# Mutating a nanobody against the flagellar protein FlgN

The target is FlgN, a bacterial flagellar protein, and the binder is a 112-residue nanobody.

Target sequence: MITTKKTAQDILQEELLKERIAVLTRASERLTQALDTLKGIEAGIDEDMALLKAQGESPEFFGPEYRHRAKLISGVNEKIDQFNTAREYAEVRMYYLIVTREALGLRRHQRIEEFYRIPPRKQRLVER

Starting nanobody: EVQLVESGGGLVQAGGSLRLSCVASGIILSEDFVAWYRQPPGNERDWVATILFTQPFYADSVKGRFTVSRDNAKNTLYLQMNSLEPEDTATYYCWDDDAVIWGQGTLVTVSS

Co-folded model of the target and the binder:
């Protein structure tokens, strides 16, 4: 029962809970930012994949068109590596968010995981 | 469809009062964690007030001036805002731990 005459222990416990709420809010924001970063990298990958489709299939010779395609594939693979690294960071942020929720006694995390869904890893393209 | 709909915002003079409402539809408001946040123009979203289980908590900037409450029969979260200051100008959002969504918000403008 909370009254205007709280004990020192009650005041300390309230301050600790307020600090945990602030930490929770920050953890949610950081995970959101990590997911936004993933969306940005993915958009870049999708754009480069469209360029590869516009080029058609692999050339038979080591001419200029072959080397240009190889550079595009290498660039996509660098972005895929960036995406997978950013994905690992997002998983760490999700874990931290879950830990901060449990510190508040919040034990149901399924909806949080659905709302902040982290996309699967991407596979590198085979160079030709 | 799960929705959180905030209302009750508007233009008010400093020192005035407003009561915000957040009506949940498609879901019953969380018994564990419901909250009010606000986003001042051009700034990040800040935490304002929470009901954690049965206990209310407030950011220091609003303590003593704002009161969070809920009416389970109406599936509604409230924020009573008194002694409003220009620094309280923001779009106010509610948050429900079970819904895990933001509403569209309700704008509060406090003029000096």
């Amino acid at each position: 029962m909370i009254t205007t005459k709280k004990t020192a222990q009650d005041i300390l416990q309230e301050e600790l809970l307020k600090e945990r709420i602030a930490v929770l809010t920050r953890a949610s924001e950081r995970l959101t930012q990590a997911l936004d970063t993933l969306k940005g990298i993915e958009a870049g990958i999708d754009e480069d994949m469209a360029l590869l489709k516009a080029q058609g299939e692999s050339p038979e010779f080591f001419g200029p068109e072959y080397r240009h395609r190889a550079k595009l594939i290498s660039g996509v693979n660098e972005k895929i590596d960036q995406f997978n690294t950013a994905r690992e960071y997002a998983e760490v942020r999700m874990y931290y968010l879950i830990v901060t929720r449990e510190a508040l006694g919040l034990r149901r995390h399924q909806r949080i995981e659905e709302f902040y869904r982290i996309p699967p890893r991407k596979q590198r393209l085979v160079e030709r | 469809e799960v929705q959180l709909v905030e209302s009750g915002g508007g233009l008010v003079q400093a020192g005035g009062s407003l009561r915000l409402s957040c009506v949940a539809s498609g879901i019953i408001l969380s018994e564990d964690f419901v909250a009010w946040y606000r986003q001042p123009p051009g700034n990040e979203r800040d935490w304002v007030a929470t009901i954690l289980f049965t206990q209310p908590f407030y950011a220091d900037s609003v303590k003593g001036r704002f009161t969070v409450s809920r009416d389970n029969a109406k599936n509604t979260l409230y924020l009573q805002m008194n002694s409003l200051e220009p620094e309280d100008t923001a779009t106010y959002y509610c948050w429900d731990d079970d819904a895990v969504i933001w509403g569209q918000g309700t704008l509060v403008t406090v003029s000096s």

The site is mostly helical. It includes the target's E14 to T25, a stretch from R101 through the loop residues G105, L106 and R108, and a helix bearing R111, I112 and F115. Nanobody numbering is sequential along the chain.

Every structure and binding effect here is inferred by computation, not observed. Each step mutates the incumbent, the best design so far, and is compared with it. Mutated residues always belong to the binder.

## W95A/D97W

In CDR3, W95 grazes the target's I112, and D97 forms a salt bridge with its R101. Does W95A/D97W strengthen the binder's hold?

No, predicted binding weakens, and no reliable pose emerges. Losing a charge pair or relocating a bulky ring could each be responsible.

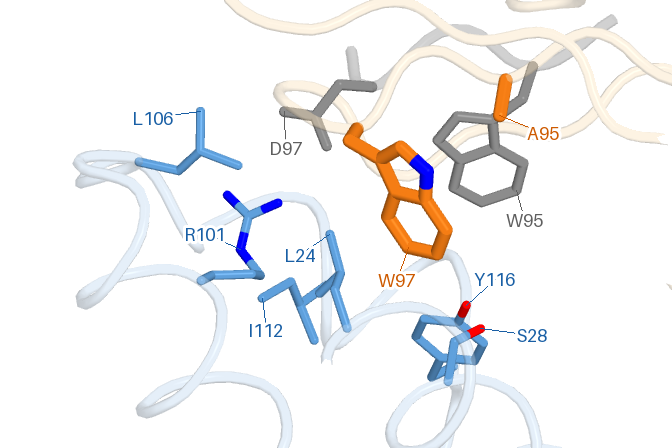
W95A/D97W near the target's R101 and I112, with old side chains gray, new ones orange and target residues blue. Throughout, dashed lines are the polar contacts of just the one model drawn; the discussion ignores those that don't recur across predictions.

## D32E/L52R

D32 in CDR1 pairs with the target's R108, while L52 in CDR2 brushes its L17, L104 and L106. Does D32E/L52R help, hurt or make no difference?

It hurts the prediction badly, leaving the pose uncertain. Arginine probably sits poorly among leucines, though the longer acid may also contribute.

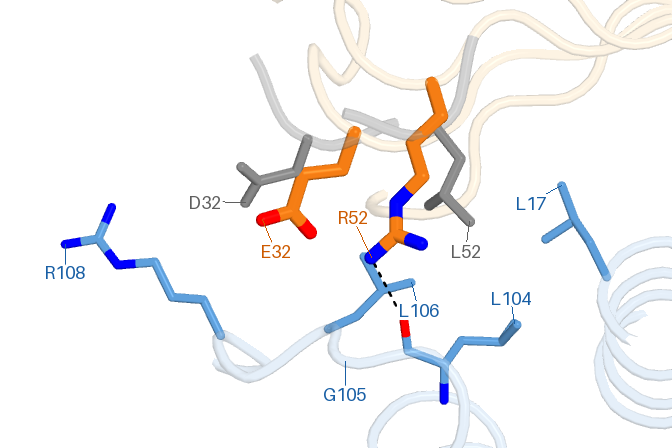
D32E/L52R beside the target's L17, L104, L106 and R108.

## L52F

L52 lightly touches those same target leucines. Is binding diminished in the L52F variant?

Yes, sharply, in the prediction, and the binder cannot be placed with confidence. Phenylalanine is still hydrophobic, so size or shape is the likely problem.

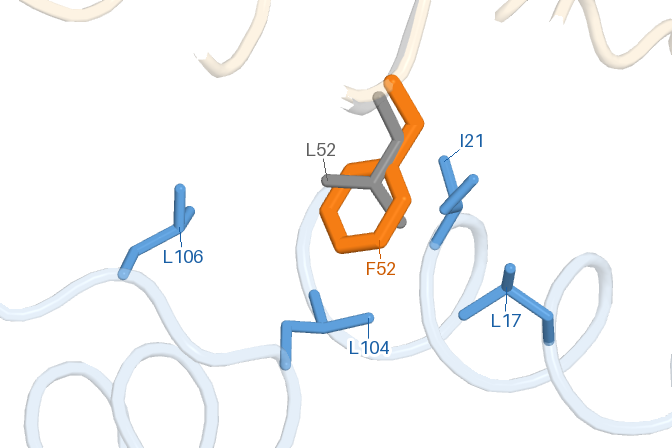
L52F among the target's L17, I21, L104 and L106.

## F33V/Y58W

F33 in CDR1 rests against the target's L24 and L106, and Y58 in CDR2 skims its K18. With F33V/Y58W, is binding tightened or loosened?

Much loosened, by the look of the model, which offers no dependable pose. Valine may be too short to reach the leucines, but the tryptophan's effect cannot be separated out.

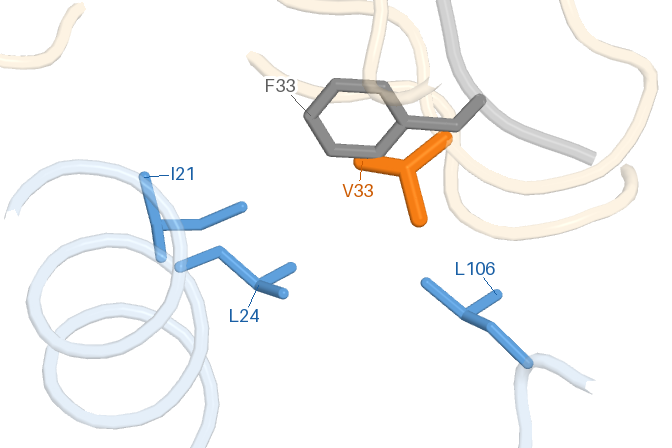
F33V near the target's I21, L24 and L106.

## I27L/D98E

I27 in CDR1 just reaches the target's R111. D98 in CDR3 forms a salt bridge with R108 and a backbone hydrogen bond with R111. After I27L/D98E, how well does the nanobody bind?

About as well as before, by prediction, so the incumbent stays. L27 grazes R111 and F115, while E98 lies against R111 and moves the salt bridge there. Trading one arginine for another may be an even exchange.

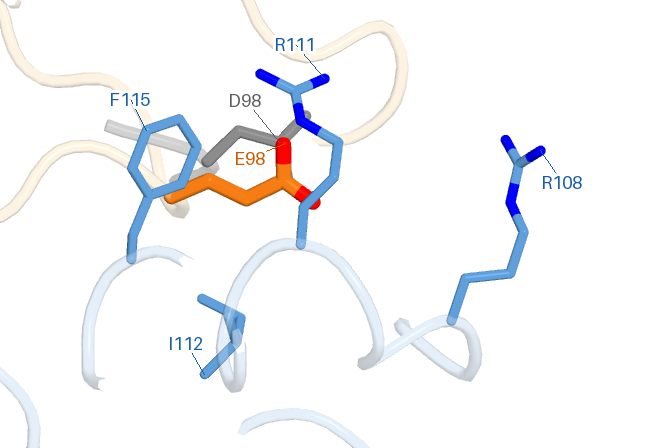
D98E by the target's R108 and R111, with the old binder laid onto the new pose.

## F57N/Y58K

F57 in CDR2 covers the target's E14, L17, K18 and I21, with Y58 at the fringe of K18. How does predicted affinity change with F57N/Y58K?

It holds steady, and the incumbent remains. N57 packs only against L17, K58 still skims K18, and the binder's framework E44 gains a hydrogen bond to the target's Q33. The ring at 57 seems dispensable, unless the new bond masks its loss.

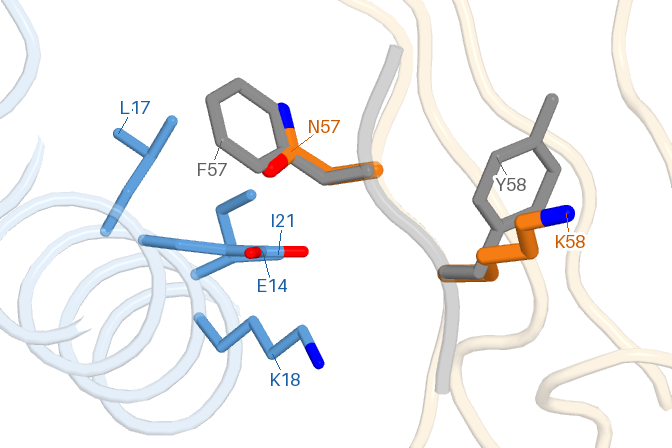
F57N/Y58K opposite the target's E14, L17, K18 and I21.

## D98E/V100T

D98 holds the target's R108 and R111, and V100, also in CDR3, nestles against R111, I112 and F115. Does D98E/V100T strengthen binding?

No, predicted binding is far weaker, with no convincing pose. Since D98E was tolerated alongside I27L, suspicion falls on threonine's hydroxyl in a largely nonpolar spot, though V100T is not tested alone.

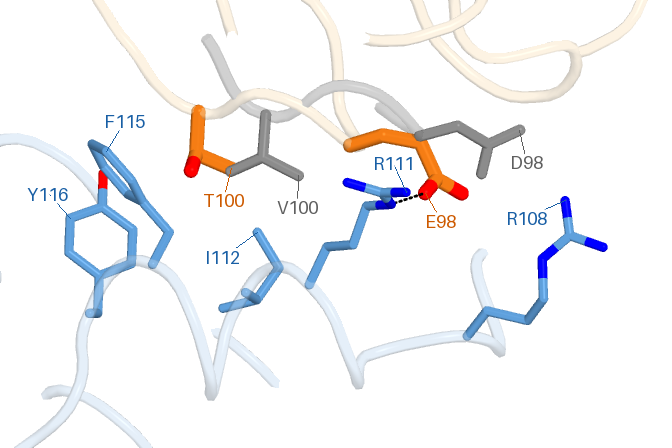
D98E/V100T near the target's R108, R111, I112 and F115.

## T50Q/Q55E

In CDR2, T50 leans on the target's I21, while Q55 has no lasting contact. Is T50Q/Q55E helpful, harmful or neutral?

Very harmful, the prediction says, and the pose is unresolved. Glutamine may be too long for the space beside I21, although the added charge could matter too.

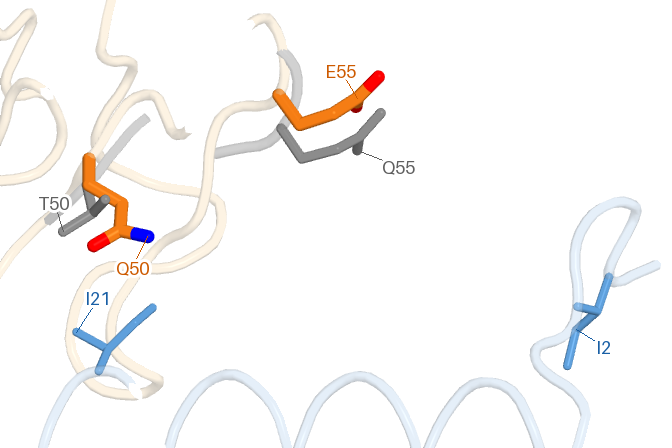
T50Q/Q55E with the target's I2 and I21.

## F33M

F33 lies against the target's L24 and L106. Does F33M diminish binding?

Yes, predicted binding drops, and no placement is trustworthy. Flexible methionine may supply a less definite shape than the ring does.

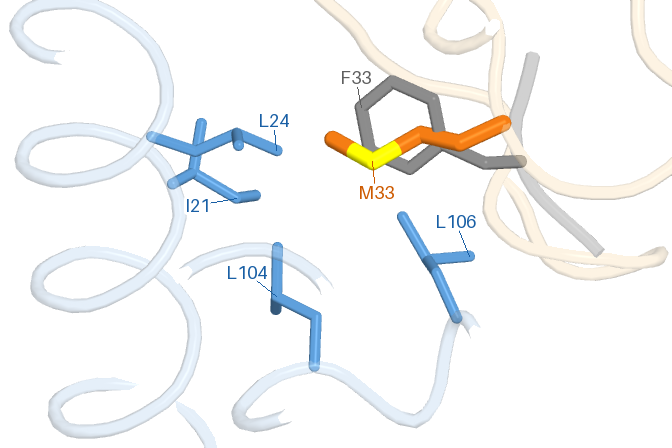
F33M among the target's I21, L24, L104 and L106.

## F33L/V100A

F33 meets the target's L24 and L106, and V100 meets its R111, I112 and F115. Does F33L/V100A tighten or loosen binding?

It tightens modelled binding, and this variant becomes the incumbent. L33 keeps L106 but lets go of L24, while A100 retains all of valine's partners. Smaller nonpolar side chains may let the surfaces settle together, but neither mutation can claim the credit alone.

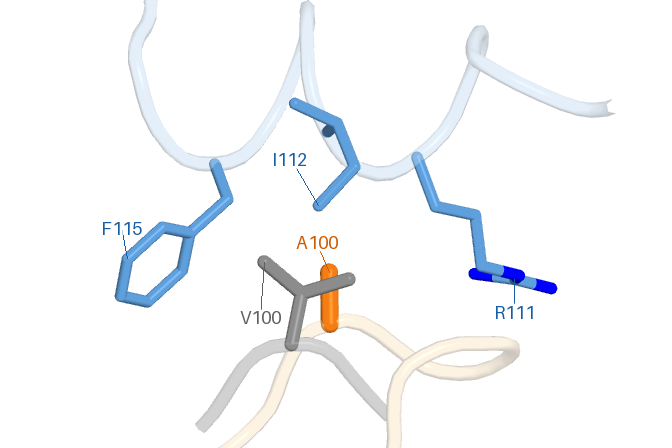
V100A against the target's R111, I112 and F115.

## D98S

D98 still pairs with the target's R108 and bonds to R111 through a backbone contact. How well does the D98S variant bind?

Far less well, by prediction, and without a credible pose. Serine cannot form a salt bridge. Since glutamate can be tolerated here, negative charge is probably what these arginines need.

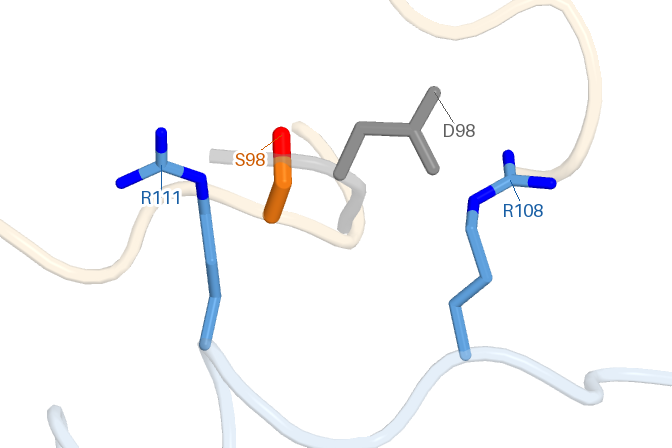
D98S near the target's R108 and R111, with the variant laid onto the earlier design's pose.

## T54G/F57L

T54 in CDR2 makes no stable contact, while F57 spans the target's E14, L17, K18 and I21. What happens to predicted affinity with T54G/F57L?

It rises, and both mutations join the incumbent. G54 stays clear of the target, and L57 concentrates on L17 and I21. The binder's L52 now packs against L17 and its F53 against L106, although its D60 lies near the like-charged E15. A trimmer side chain, a more flexible loop or both may seat CDR2 better.

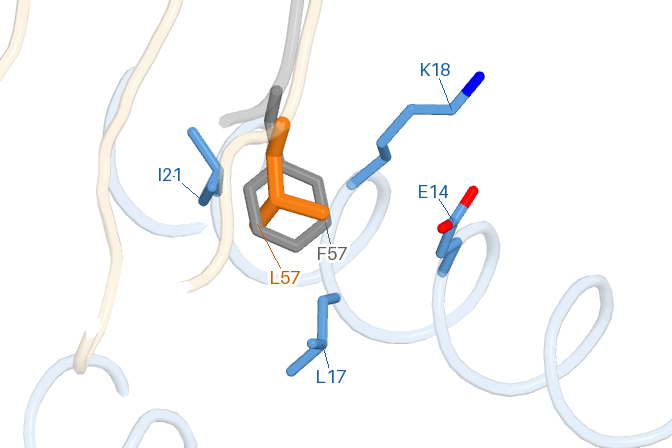
F57L facing the target's E14, L17, K18 and I21.

## Y58E

Y58 makes only glancing contact with the target's K18. Does Y58E strengthen the hold?

Yes, predicted binding strengthens, and Y58E is carried forward. E58 remains marginal to K18, but the neighboring L57 now packs against that lysine. No new salt bridge appears, so longer-range attraction is only a possible explanation.

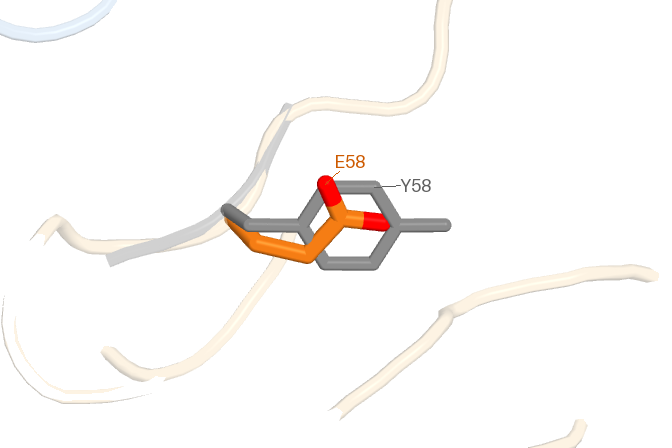
Y58E, with no target residue close enough to be drawn.

## T50W

T50 sits against the target's I21. Does T50W help, hurt or leave things unchanged?

It greatly hurts predicted binding. W50 touches I21 and also L104, and the binder's D60 presses against K18. However, the binder's Y37 loses its packing on T25, and L57 loses L17. The large ring probably props the surfaces apart.

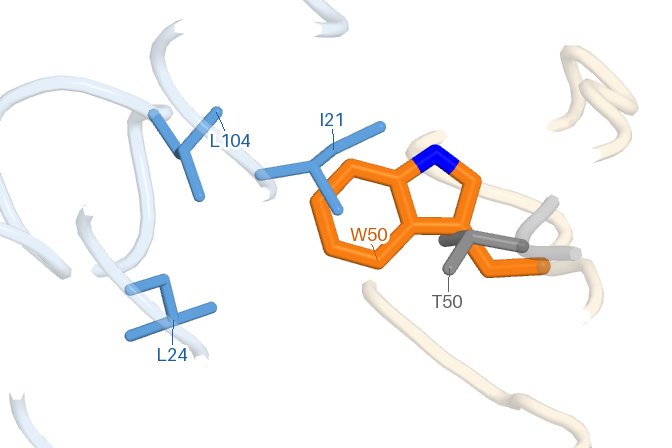
T50W near the target's I21, L24 and L104.

## F53L/L57Y

F53 in CDR2 covers the target's G105 and L106, and L57 now contacts E14, L17, K18 and I21. Is binding diminished by F53L/L57Y?

Yes, severely, according to the model. L53 keeps only G105, Y57 retains leucine's partners, and the binder's L52 gains L104. Lost cover over L106 is a plausible cost, and tyrosine's bulk may add to it.

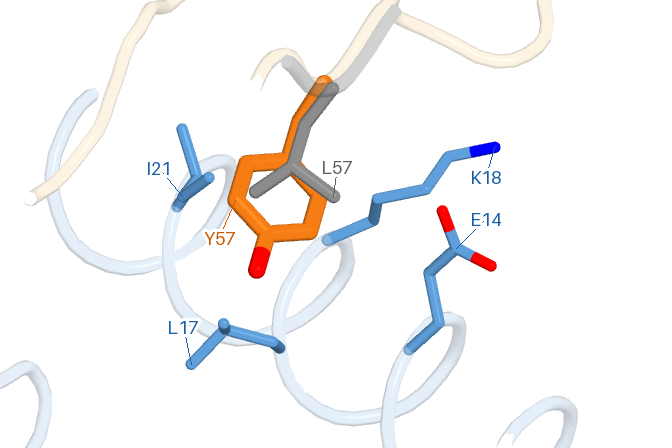
L57Y beside the target's E14, L17, K18 and I21.

## A99P/A100N

In CDR3, A99 brushes the target's R111, and A100 fits against R111, I112 and F115. With A99P/A100N, is the grip tighter or looser?

Much looser in the prediction, and the pose shifts. P99 packs against R111 and F115, while N100 hydrogen-bonds to the target's S28 and Y116. The binder's V2, I28 and D32 gain contacts, but its W95 and W102 lose their packing on I112 and F115, respectively. A stiffer loop and a polar side chain seem to trade away valuable hydrophobic contact.

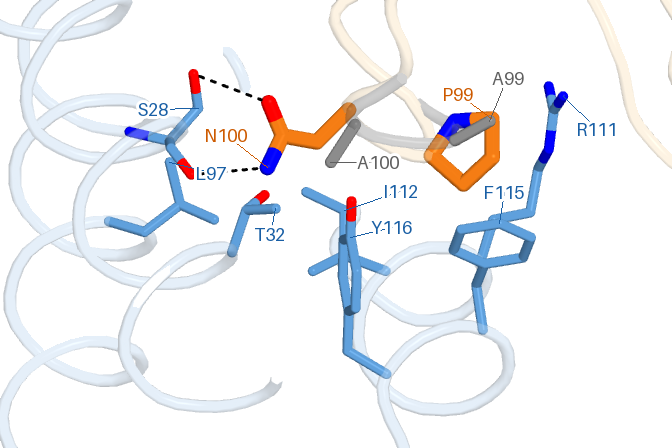
A99P/A100N near the target's S28, R111, F115 and Y116, with the old binder laid onto the new pose.

## F53L/L57F

F53 rests on the target's G105 and L106, and L57 on the helix from E14 to I21. After F53L/L57F, how well does the nanobody bind?

Much less well, the model suggests, with no settled pose. Both variants carrying F53L fare badly, which points to that ring, but restoring F57 may also cost something.

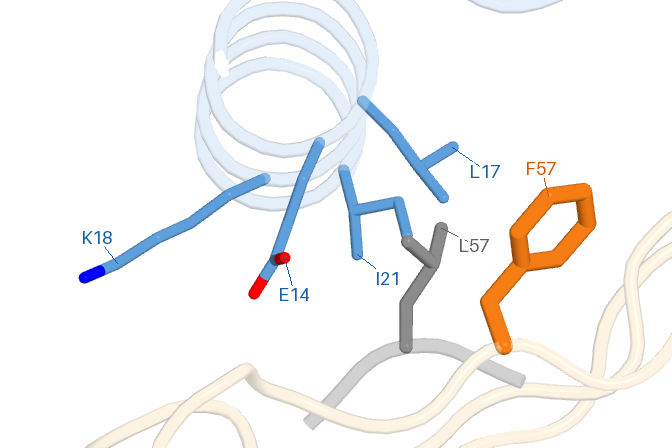
L57F opposite the target's E14, L17, K18 and I21.

## L57Y

L57 contacts the target's E14, L17, K18 and I21. How does predicted affinity respond to L57Y alone?

It falls. Y57 keeps the same partners, the binder's W47 gains packing on T25, and its K63 pairs with E15, so the contacts do not explain the decline. The drop is smaller than with F53L/L57Y, implying that F53L adds its own penalty.

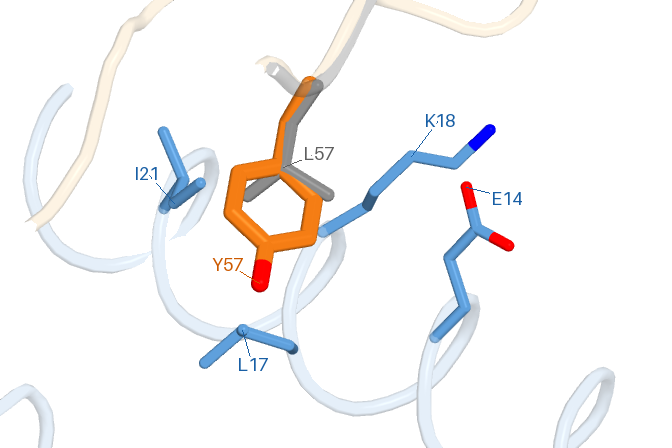
L57Y against the target's E14, L17, K18 and I21.

## D32E/L52F

D32 forms its salt bridge with the target's R108, and L52 packs against L17. Does D32E/L52F strengthen binding?

No, predicted binding is far weaker. E32 abandons the salt bridge and lies against L106. F52 reaches L104 as well as L17, but the binder's F53 loses G105. Crowding at 52 would fit the earlier L52F result, and the lost charge pair may compound it.

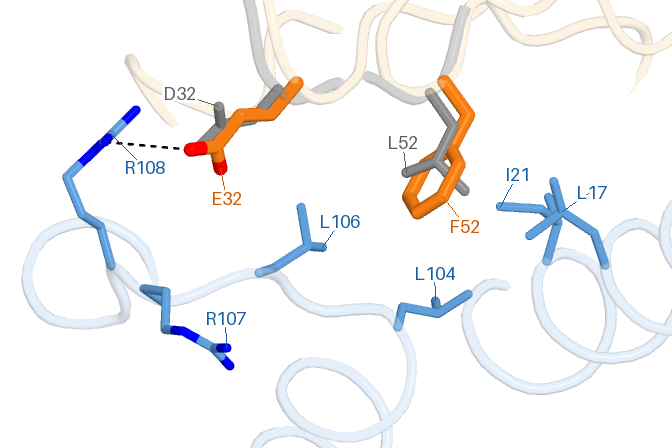
D32E/L52F near the target's L17, L104, L106 and R108.

## The final design

The best design carries F33L/T54G/F57L/Y58E/V100A. It is predicted to bind far better than the starting nanobody, with a confidently modelled interface.

Final nanobody: EVQLVESGGGLVQAGGSLRLSCVASGIILSEDLVAWYRQPPGNERDWVATILFGQPLEADSVKGRFTVSRDNAKNTLYLQMNSLEPEDTATYYCWDDDAAIWGQGTLVTVSS

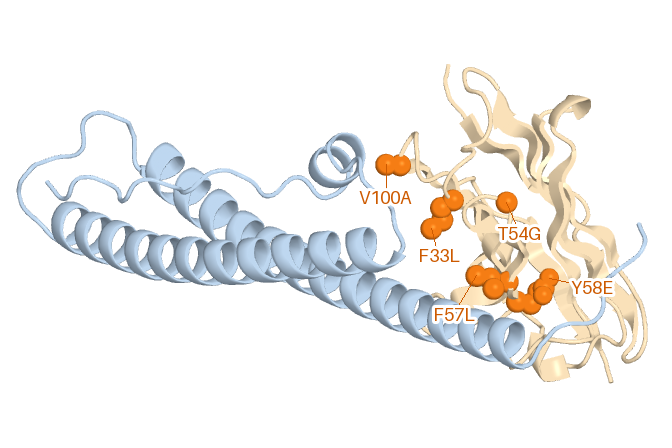
The whole final complex, with the target pale blue, the binder pale orange and side chains that differ from the start as orange spheres.

## What FlgN wants from a binder

The predictions favor acids facing the target's arginines: the binder's D32 and D98 near R108, and D97 at R101. The evidence is clearest at 98, where removing the charge is very costly. Glutamate is also favored over tyrosine at 58, near the target's K18.

They also favor closely fitted, mostly nonpolar packing. The binder's W47, T50, L52 and L57 cover the helix around the target's L17 and I21, with the binder's Y37 hydrogen-bonding to T25 and its D60 pairing with K18. The binder's L33 and aromatic F53 cover the target's L106. A small A100, together with W95 and W102, covers the patch around the target's I112 and F115.

The predictions discourage larger side chains at binder positions 50 and 52, methionine at 33, tyrosine at 57 and, less certainly, leucine at 53 or polar residues at 100. They favor fit over added contacts, since several variants touch new target residues yet are predicted to bind less well.